Engineer: The surface to cover is on a PqqD family protein: an exposed sheet edge, the face of that sheet, and a hydrophobic patch between neighboring helices. The design is a 65-residue minibinder.

Target: MIEQGTPKIAPEIIWRFMDDSAVVISPAGGNVRVLNGMGTIIWKMLAQEENTQSIHQYLVTHYEVSPEQAQQDLRTFLNDLTERGLLVW

Starting binder: QFIEAFEISESMYERLFPRSRGRAEEVYKKIKKLRKKKATKEIREEIRSLYIEFADFVVEFLKSQ

A model of the two together, with the target as the first chain:
Amino acid sequence: MIEQGTPKIAPEIIWRFMDDSAVVISPAGGNVRVLNGMGTIIWKMLAQEENTQSIHQYLVTHYEVSPEQAQQDLRTFLNDLTERGLLVW
Amino acid sequence: QFIEAFEISESMYERLFPRSRGRAEEVYKKIKKLRKKKATKEIREEIRSLYIEFADFVVEFLKSQ
Repeated sequence: MIEQGTPKIAPEIIWRFMDDSAVVISPAGGNVRVLNGMGTIIWKMLAQEENTQSIHQYLVTHYEVSPEQAQQDLRTFLNDLTERGLLVW
Repeated sequence: QFIEAFEISESMYERLFPRSRGRAEEVYKKIKKLRKKKATKEIREEIRSLYIEFADFVVEFLKSQ
């Protein structure tokens, strides 16, 4: 089970969408991060306050990935965003 | 390539900096100087405002690649 609840983008975070990419900046952390592909889609869903179960279901439905692999990849990605201060739970 | 993410590298910053008549580099340098100061509320807000401007430079740069 990935993290329960609805993660939210932290209030100070700056982002901009481009075609298939997103630029994401944490002013406190100082690094400029670029997301693309599925990462951008997940970020869009987070910005719309989708919960983790909805995001997982979307991945399993729209990509050729097992539910178990999608869960692991999503957990890794969300944990990375959380460690960087981009998400709060 | 299930989920891809990367940090903007120093070499990418070097290609970004001349753009916008040097404003991108000016903003980046000001951020670095402010980050060395005591992090008052005013300093944090100024850094955030500069990052808002910087994000637009990064987007324009990436679109040009």

Analyst: The binder's first strand pairs with that edge at target V34, its N-terminus covers the helical patch, and its third helix crosses the sheet. Every structure and outcome here is computed, not measured.

Engineer: Each mutant is compared with the best design so far, the reference. Is Y13R a worse binder than the start?

Analyst: Yes, it is predicted to bind far worse. In the binder's first helix, Y13 only grazes target V32, and arginine finds no stable partner. Binder V59 also loses target V23. The ring may support the binder's own fold.

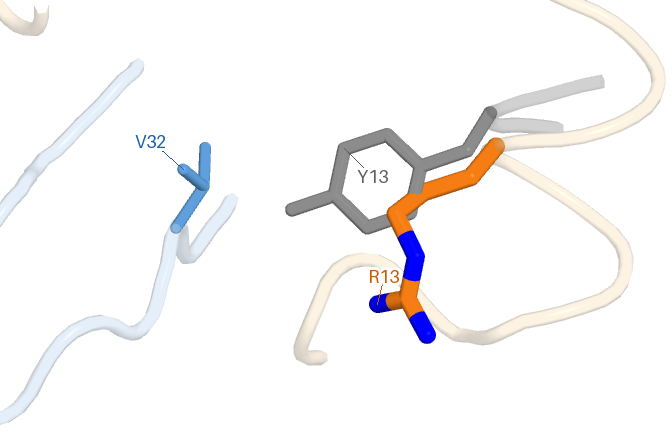
Y13R near target V32, with the old side chain gray, the new one orange and target residues blue. These views use one predicted model apiece and draw its polar contacts as dashes; some don't hold up in repeat predictions, and the text doesn't count them.

Engineer: What does I3P+A5I do to binding?

Analyst: Predicted binding strengthens, making this the reference. In the N-terminal loop, proline keeps target M38, I42 and F77 but drops D73. On the strand, isoleucine adds target R84 to R33 and L35. Fuller hydrophobic packing may help, though neither change is isolated.

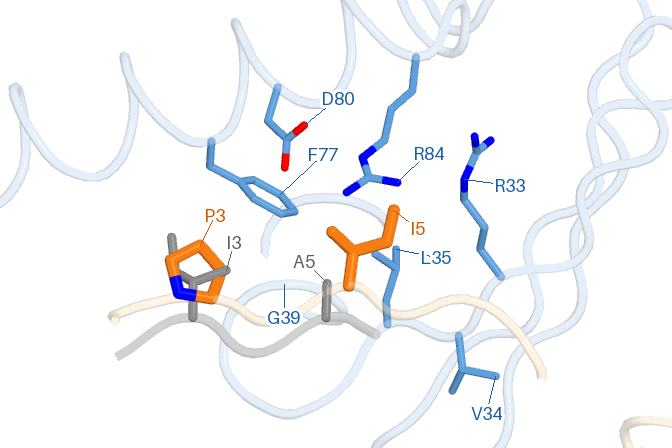
I3P+A5I beside target R33, L35, F77 and R84.

Engineer: Where does I5L+Y13H+R48W fall: stronger, weaker or unchanged?

Analyst: Far weaker, by prediction. In the reference, binder I5 lies against target R33, L35 and R84, and binder R48 hydrogen-bonds to target E12's backbone. The mutant cannot be placed reliably, so contacts cannot identify a culprit.

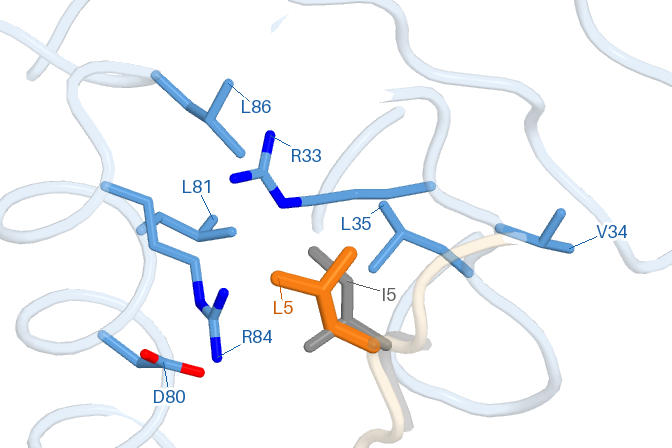
I5L with target R33, L35, L81 and R84.

Engineer: Is F6R better, worse or a tie?

Analyst: Better in the prediction, and it becomes the reference. This strand position stops packing against target V34 but keeps their backbone hydrogen bond. Binder Q1 gains target M38, and binder F2 and E4 gain hydrogen bonds with target N36, so the benefit may be a better-seated N-terminus.

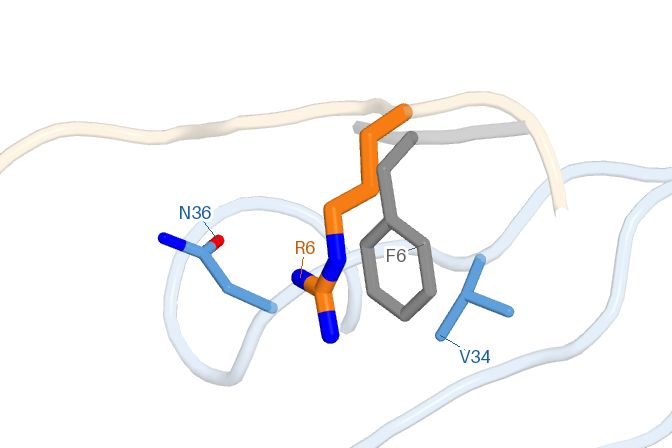
F6R beside target V34 and N36.

Engineer: Does I52N bind worse than the reference?

Analyst: No, predicted binding is about the same, so isoleucine stays. On the third helix, asparagine retains target I14 and adds hydrogen bonds with target R16. These may only repay the cost of taking polar groups out of water.

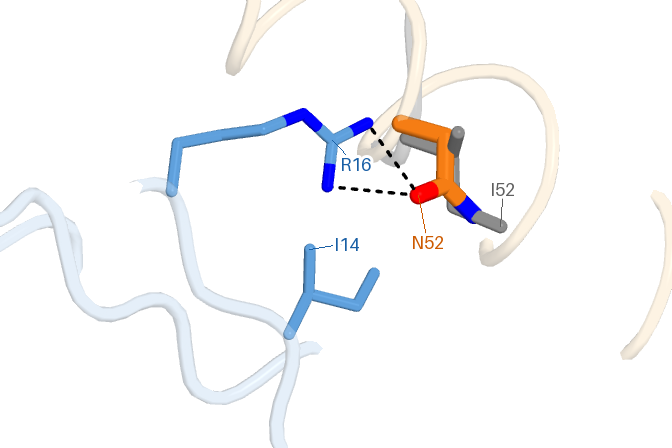
I52N beside target I14 and R16.

Engineer: What is the consequence of Y51M?

Analyst: Modelled binding becomes much weaker. Methionine touches the same target residues as tyrosine, I25, P27 and G30, while binder R48 loses packing with target E12 and binder K63 with target M18. A flexible chain probably fills this site less well than a flat ring.

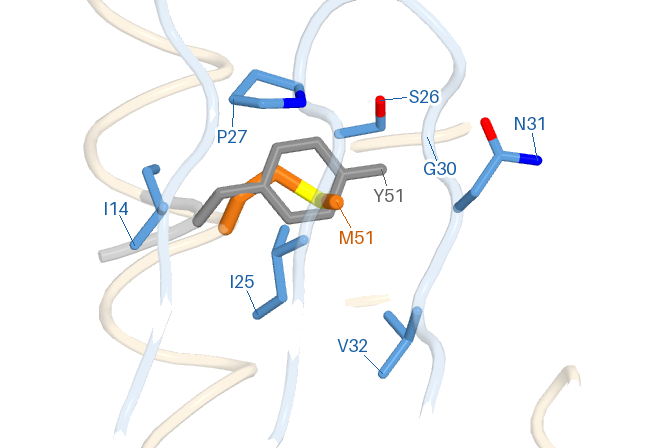
Y51M among target I25, P27 and G30.

Engineer: How would you sort I8F+R48Y+V59A?

Analyst: As a stronger predicted binder, and all three changes carry forward. Just past the strand, binder F8 keeps its backbone bond and packing with target V32 but loses V34. Binder Y48 trades the hydrogen bond to target E12 for packing against P27, and aromatic rings often suit proline. Binder A59 keeps target R16 while releasing M18 and V23. The credit cannot be divided.

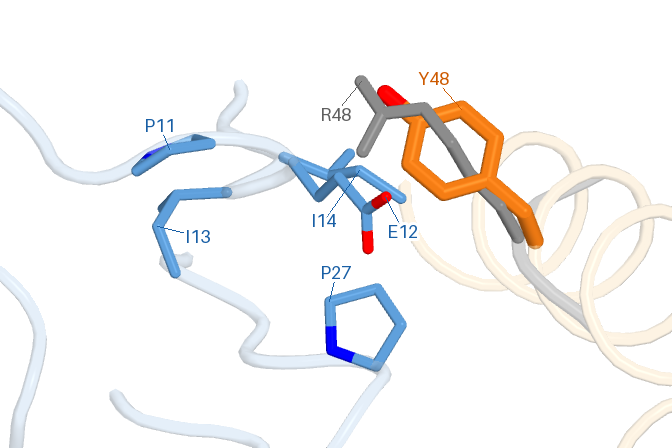
R48Y beside target E12, I14 and P27.

Engineer: Better, worse or a tie for F54Y?

Analyst: Worse, as computed. Either ring on the third helix rests against target V32, so the contacts do not explain it. The added hydroxyl may be costly in nonpolar surroundings.

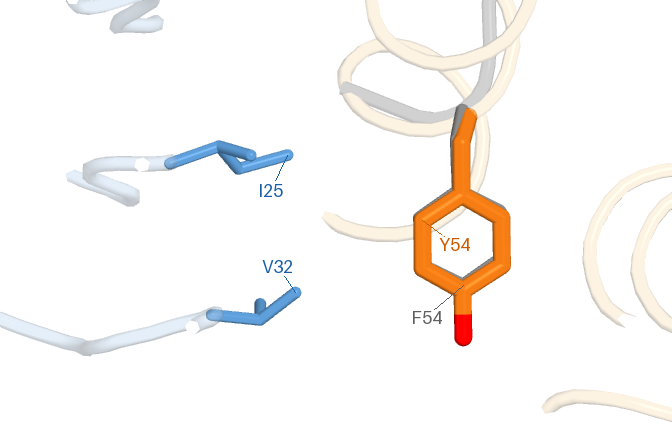
F54Y near target I25 and V32.

Engineer: Is Q1N+Y51W worse than the reference?

Analyst: No, it is expected to bind similarly, and the reference stands. Binder Q1 rests on target M38 and Y63, whereas asparagine only brushes M38 and D73. Tryptophan keeps tyrosine's partners and adds target V32. Another aromatic seems acceptable at 51, though the changes could offset each other.

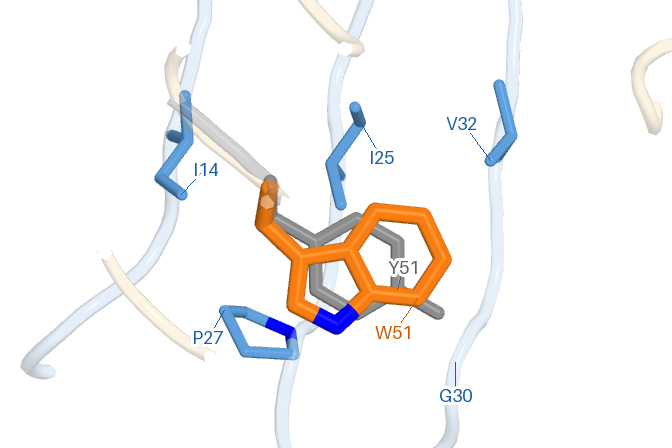
Y51W among target I25, P27, G30 and V32.

Engineer: What happens to binding with Y48V+Y51L+I52D?

Analyst: It is predicted to weaken greatly. Valine loses target E12 and I14, leucine loses target G30, and aspartate exchanges target I14 for a salt bridge with R16. Binder R35 also loses its bond to target A28's backbone. Together, the changes probably strip too much packing from the third helix.

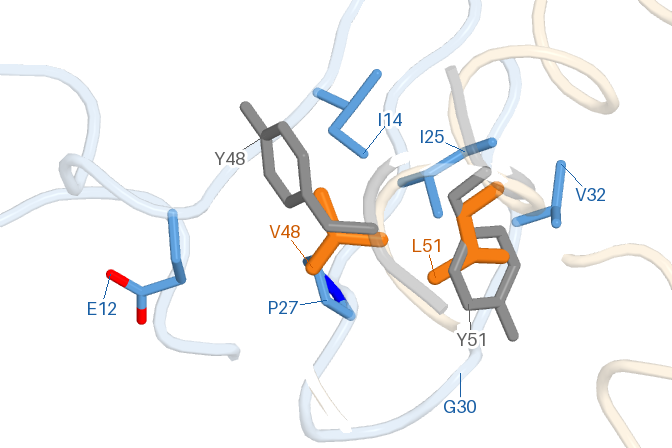
Y48V+Y51L near target E12, I14, I25 and P27.

Engineer: Stronger, weaker or unchanged for K63A?

Analyst: Essentially unchanged in the prediction, so lysine stays. Near the binder's C-terminus, it leans on target M18, which alanine hardly reaches. That contact appears dispensable.

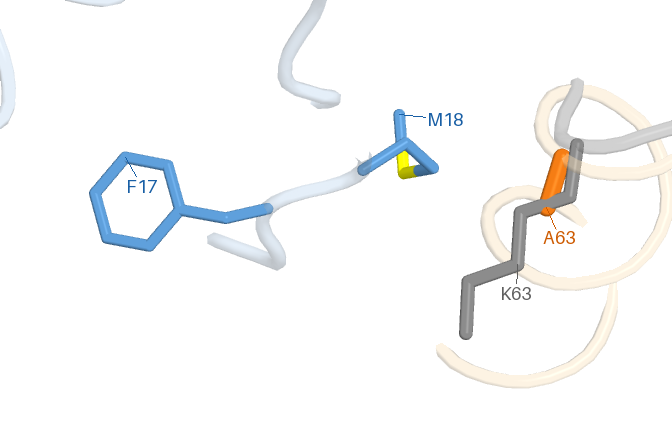
K63A near target F17 and M18.

Engineer: Which tag fits F2P+I52E+F54Y?

Analyst: Worse, by prediction. Proline preserves the backbone hydrogen bond to target N36, and glutamate keeps target I14 while adding a salt bridge and hydrogen bond with R16. Tyrosine still meets target V32, but F54Y is the suspect because it is unfavorable alone.

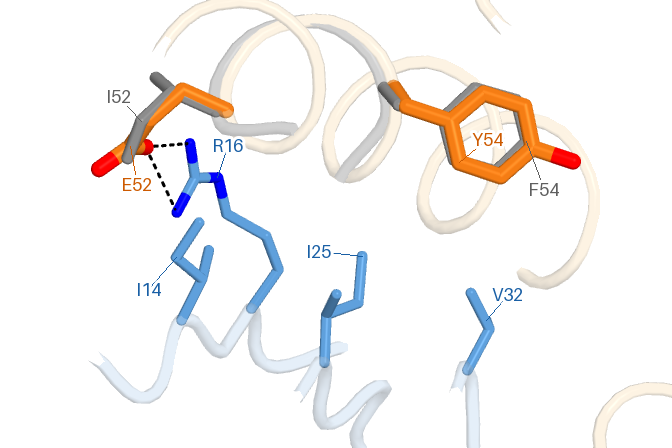
I52E+F54Y with target I14, R16, I25 and V32.

Engineer: Does L62M make a worse binder?

Analyst: Yes, predicted binding is worse. Late in the third helix, leucine spans target M18 and V34, while methionine holds only M18. The pose shifts: binder M12, R15 and L16 gain contacts, while binder E7, Y51 and A59 lose some. Branched leucine may anchor this end better.

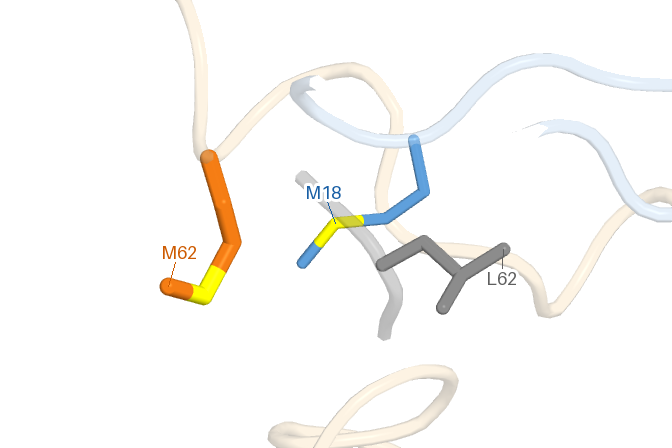
L62M beside target M18, with the old binder laid onto the new pose.

Engineer: What effect does F2P+I52E have?

Analyst: Little on predicted binding, so the reference holds. The bond to target N36 persists, and glutamate again pairs with target R16. This supports F54Y as the liability when it accompanies these two.

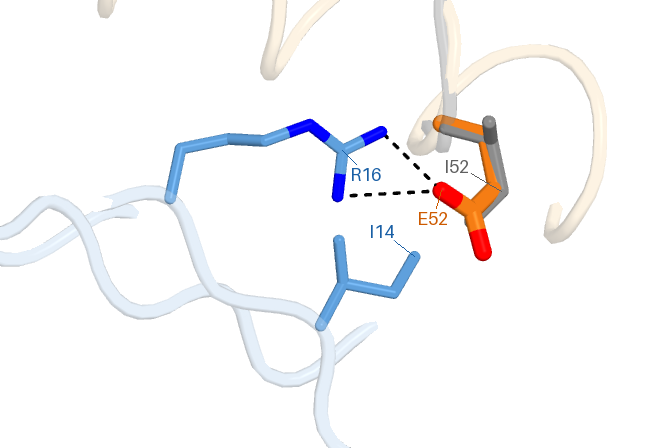
I52E with target I14 and R16.

Engineer: Where does I52E alone belong?

Analyst: Under no change in computed binding. Glutamate touches target I14 as isoleucine does, and its added salt bridge to R16 brings no clear gain. As with asparagine, lost hydration may cancel the new bonds.

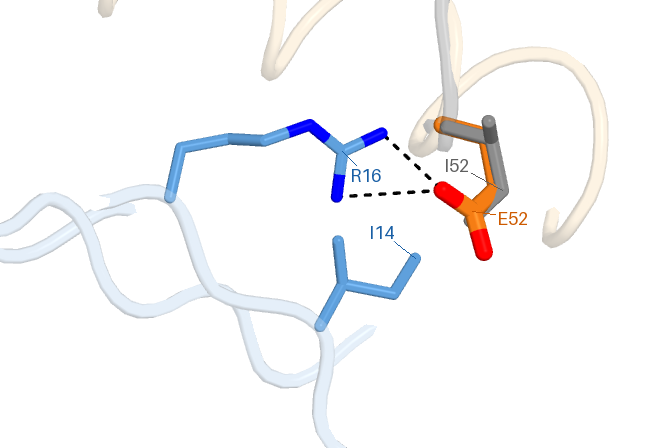
I52E next to target I14 and R16.

Engineer: And R6E+Y48F: better, worse or a tie?

Analyst: The prediction is worse. Glutamate keeps the backbone bond to target V34, and phenylalanine keeps target E12, I14 and P27, so contacts offer no explanation. The charge reversal, the missing hydroxyl or both could matter.

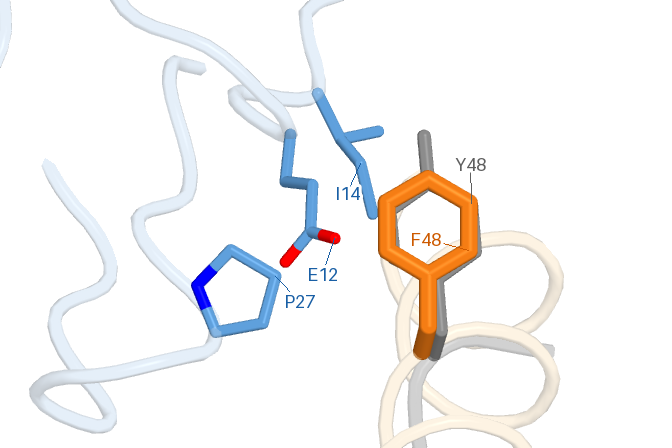
Y48F beside target E12, I14 and P27.

Engineer: Is E26K+I52E+K63A a worse binder?

Analyst: No, it is modelled to bind about equally and is not adopted. Position 26, in the second helix, has no lasting target contact with either side chain. Glutamate again bridges to target R16, and alanine largely releases target M18, both neutral changes on their own.

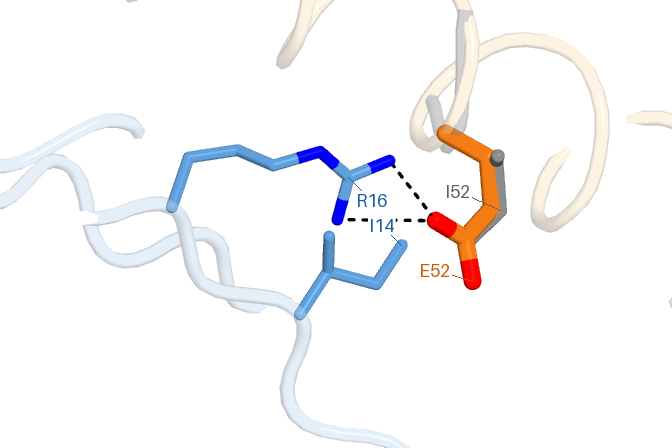
I52E alongside target I14 and R16.

Engineer: Which design is best overall?

Analyst: The one carrying I3P+A5I+F6R+I8F+R48Y+V59A, predicted to bind far better than the start, with a confidently modelled interface.

Its sequence: QFPEIREFSESMYERLFPRSRGRAEEVYKKIKKLRKKKATKEIREEIYSLYIEFADFVAEFLKSQ

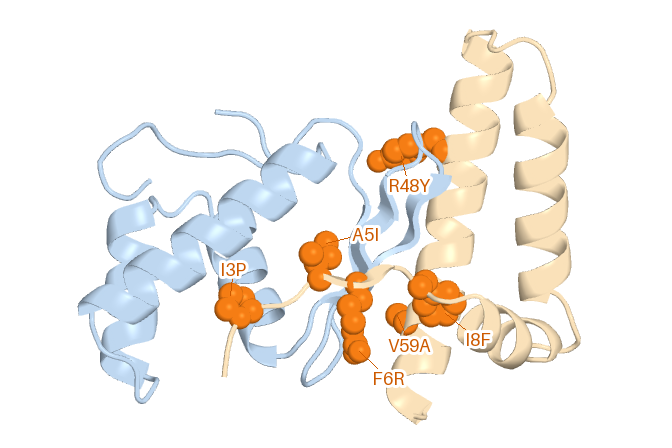
The final complex, with the target pale blue, the binder pale orange and side chains that differ from the start as orange spheres.

Engineer: What does this target want from a binder?

Analyst: The predictions favor backbone pairing from binder positions 4, 6 and 8 to target N36, V34 and V32. Around it, binder P3 and I5 cover the hydrophobic helical patch, and binder E7 forms salt bridges with target R33 and R84. Arginine is preferred to phenylalanine at 6. Binder P3, I5, F8, Y48 and A59 are supported only in combinations.

On the third helix, they favor tyrosine at 48 and an aromatic at 51 around target P27, phenylalanine at 54 against target V32, and leucine at 62 between target M18 and V34. Binder positions 52 and 63 are tolerant, and extra polar bonds to target R16 bring no predicted gain. The changes to avoid are arginine at 13, methionine at 51 or 62, tyrosine at 54, and the combinations I5L+Y13H+R48W, Y48V+Y51L+I52D and R6E+Y48F.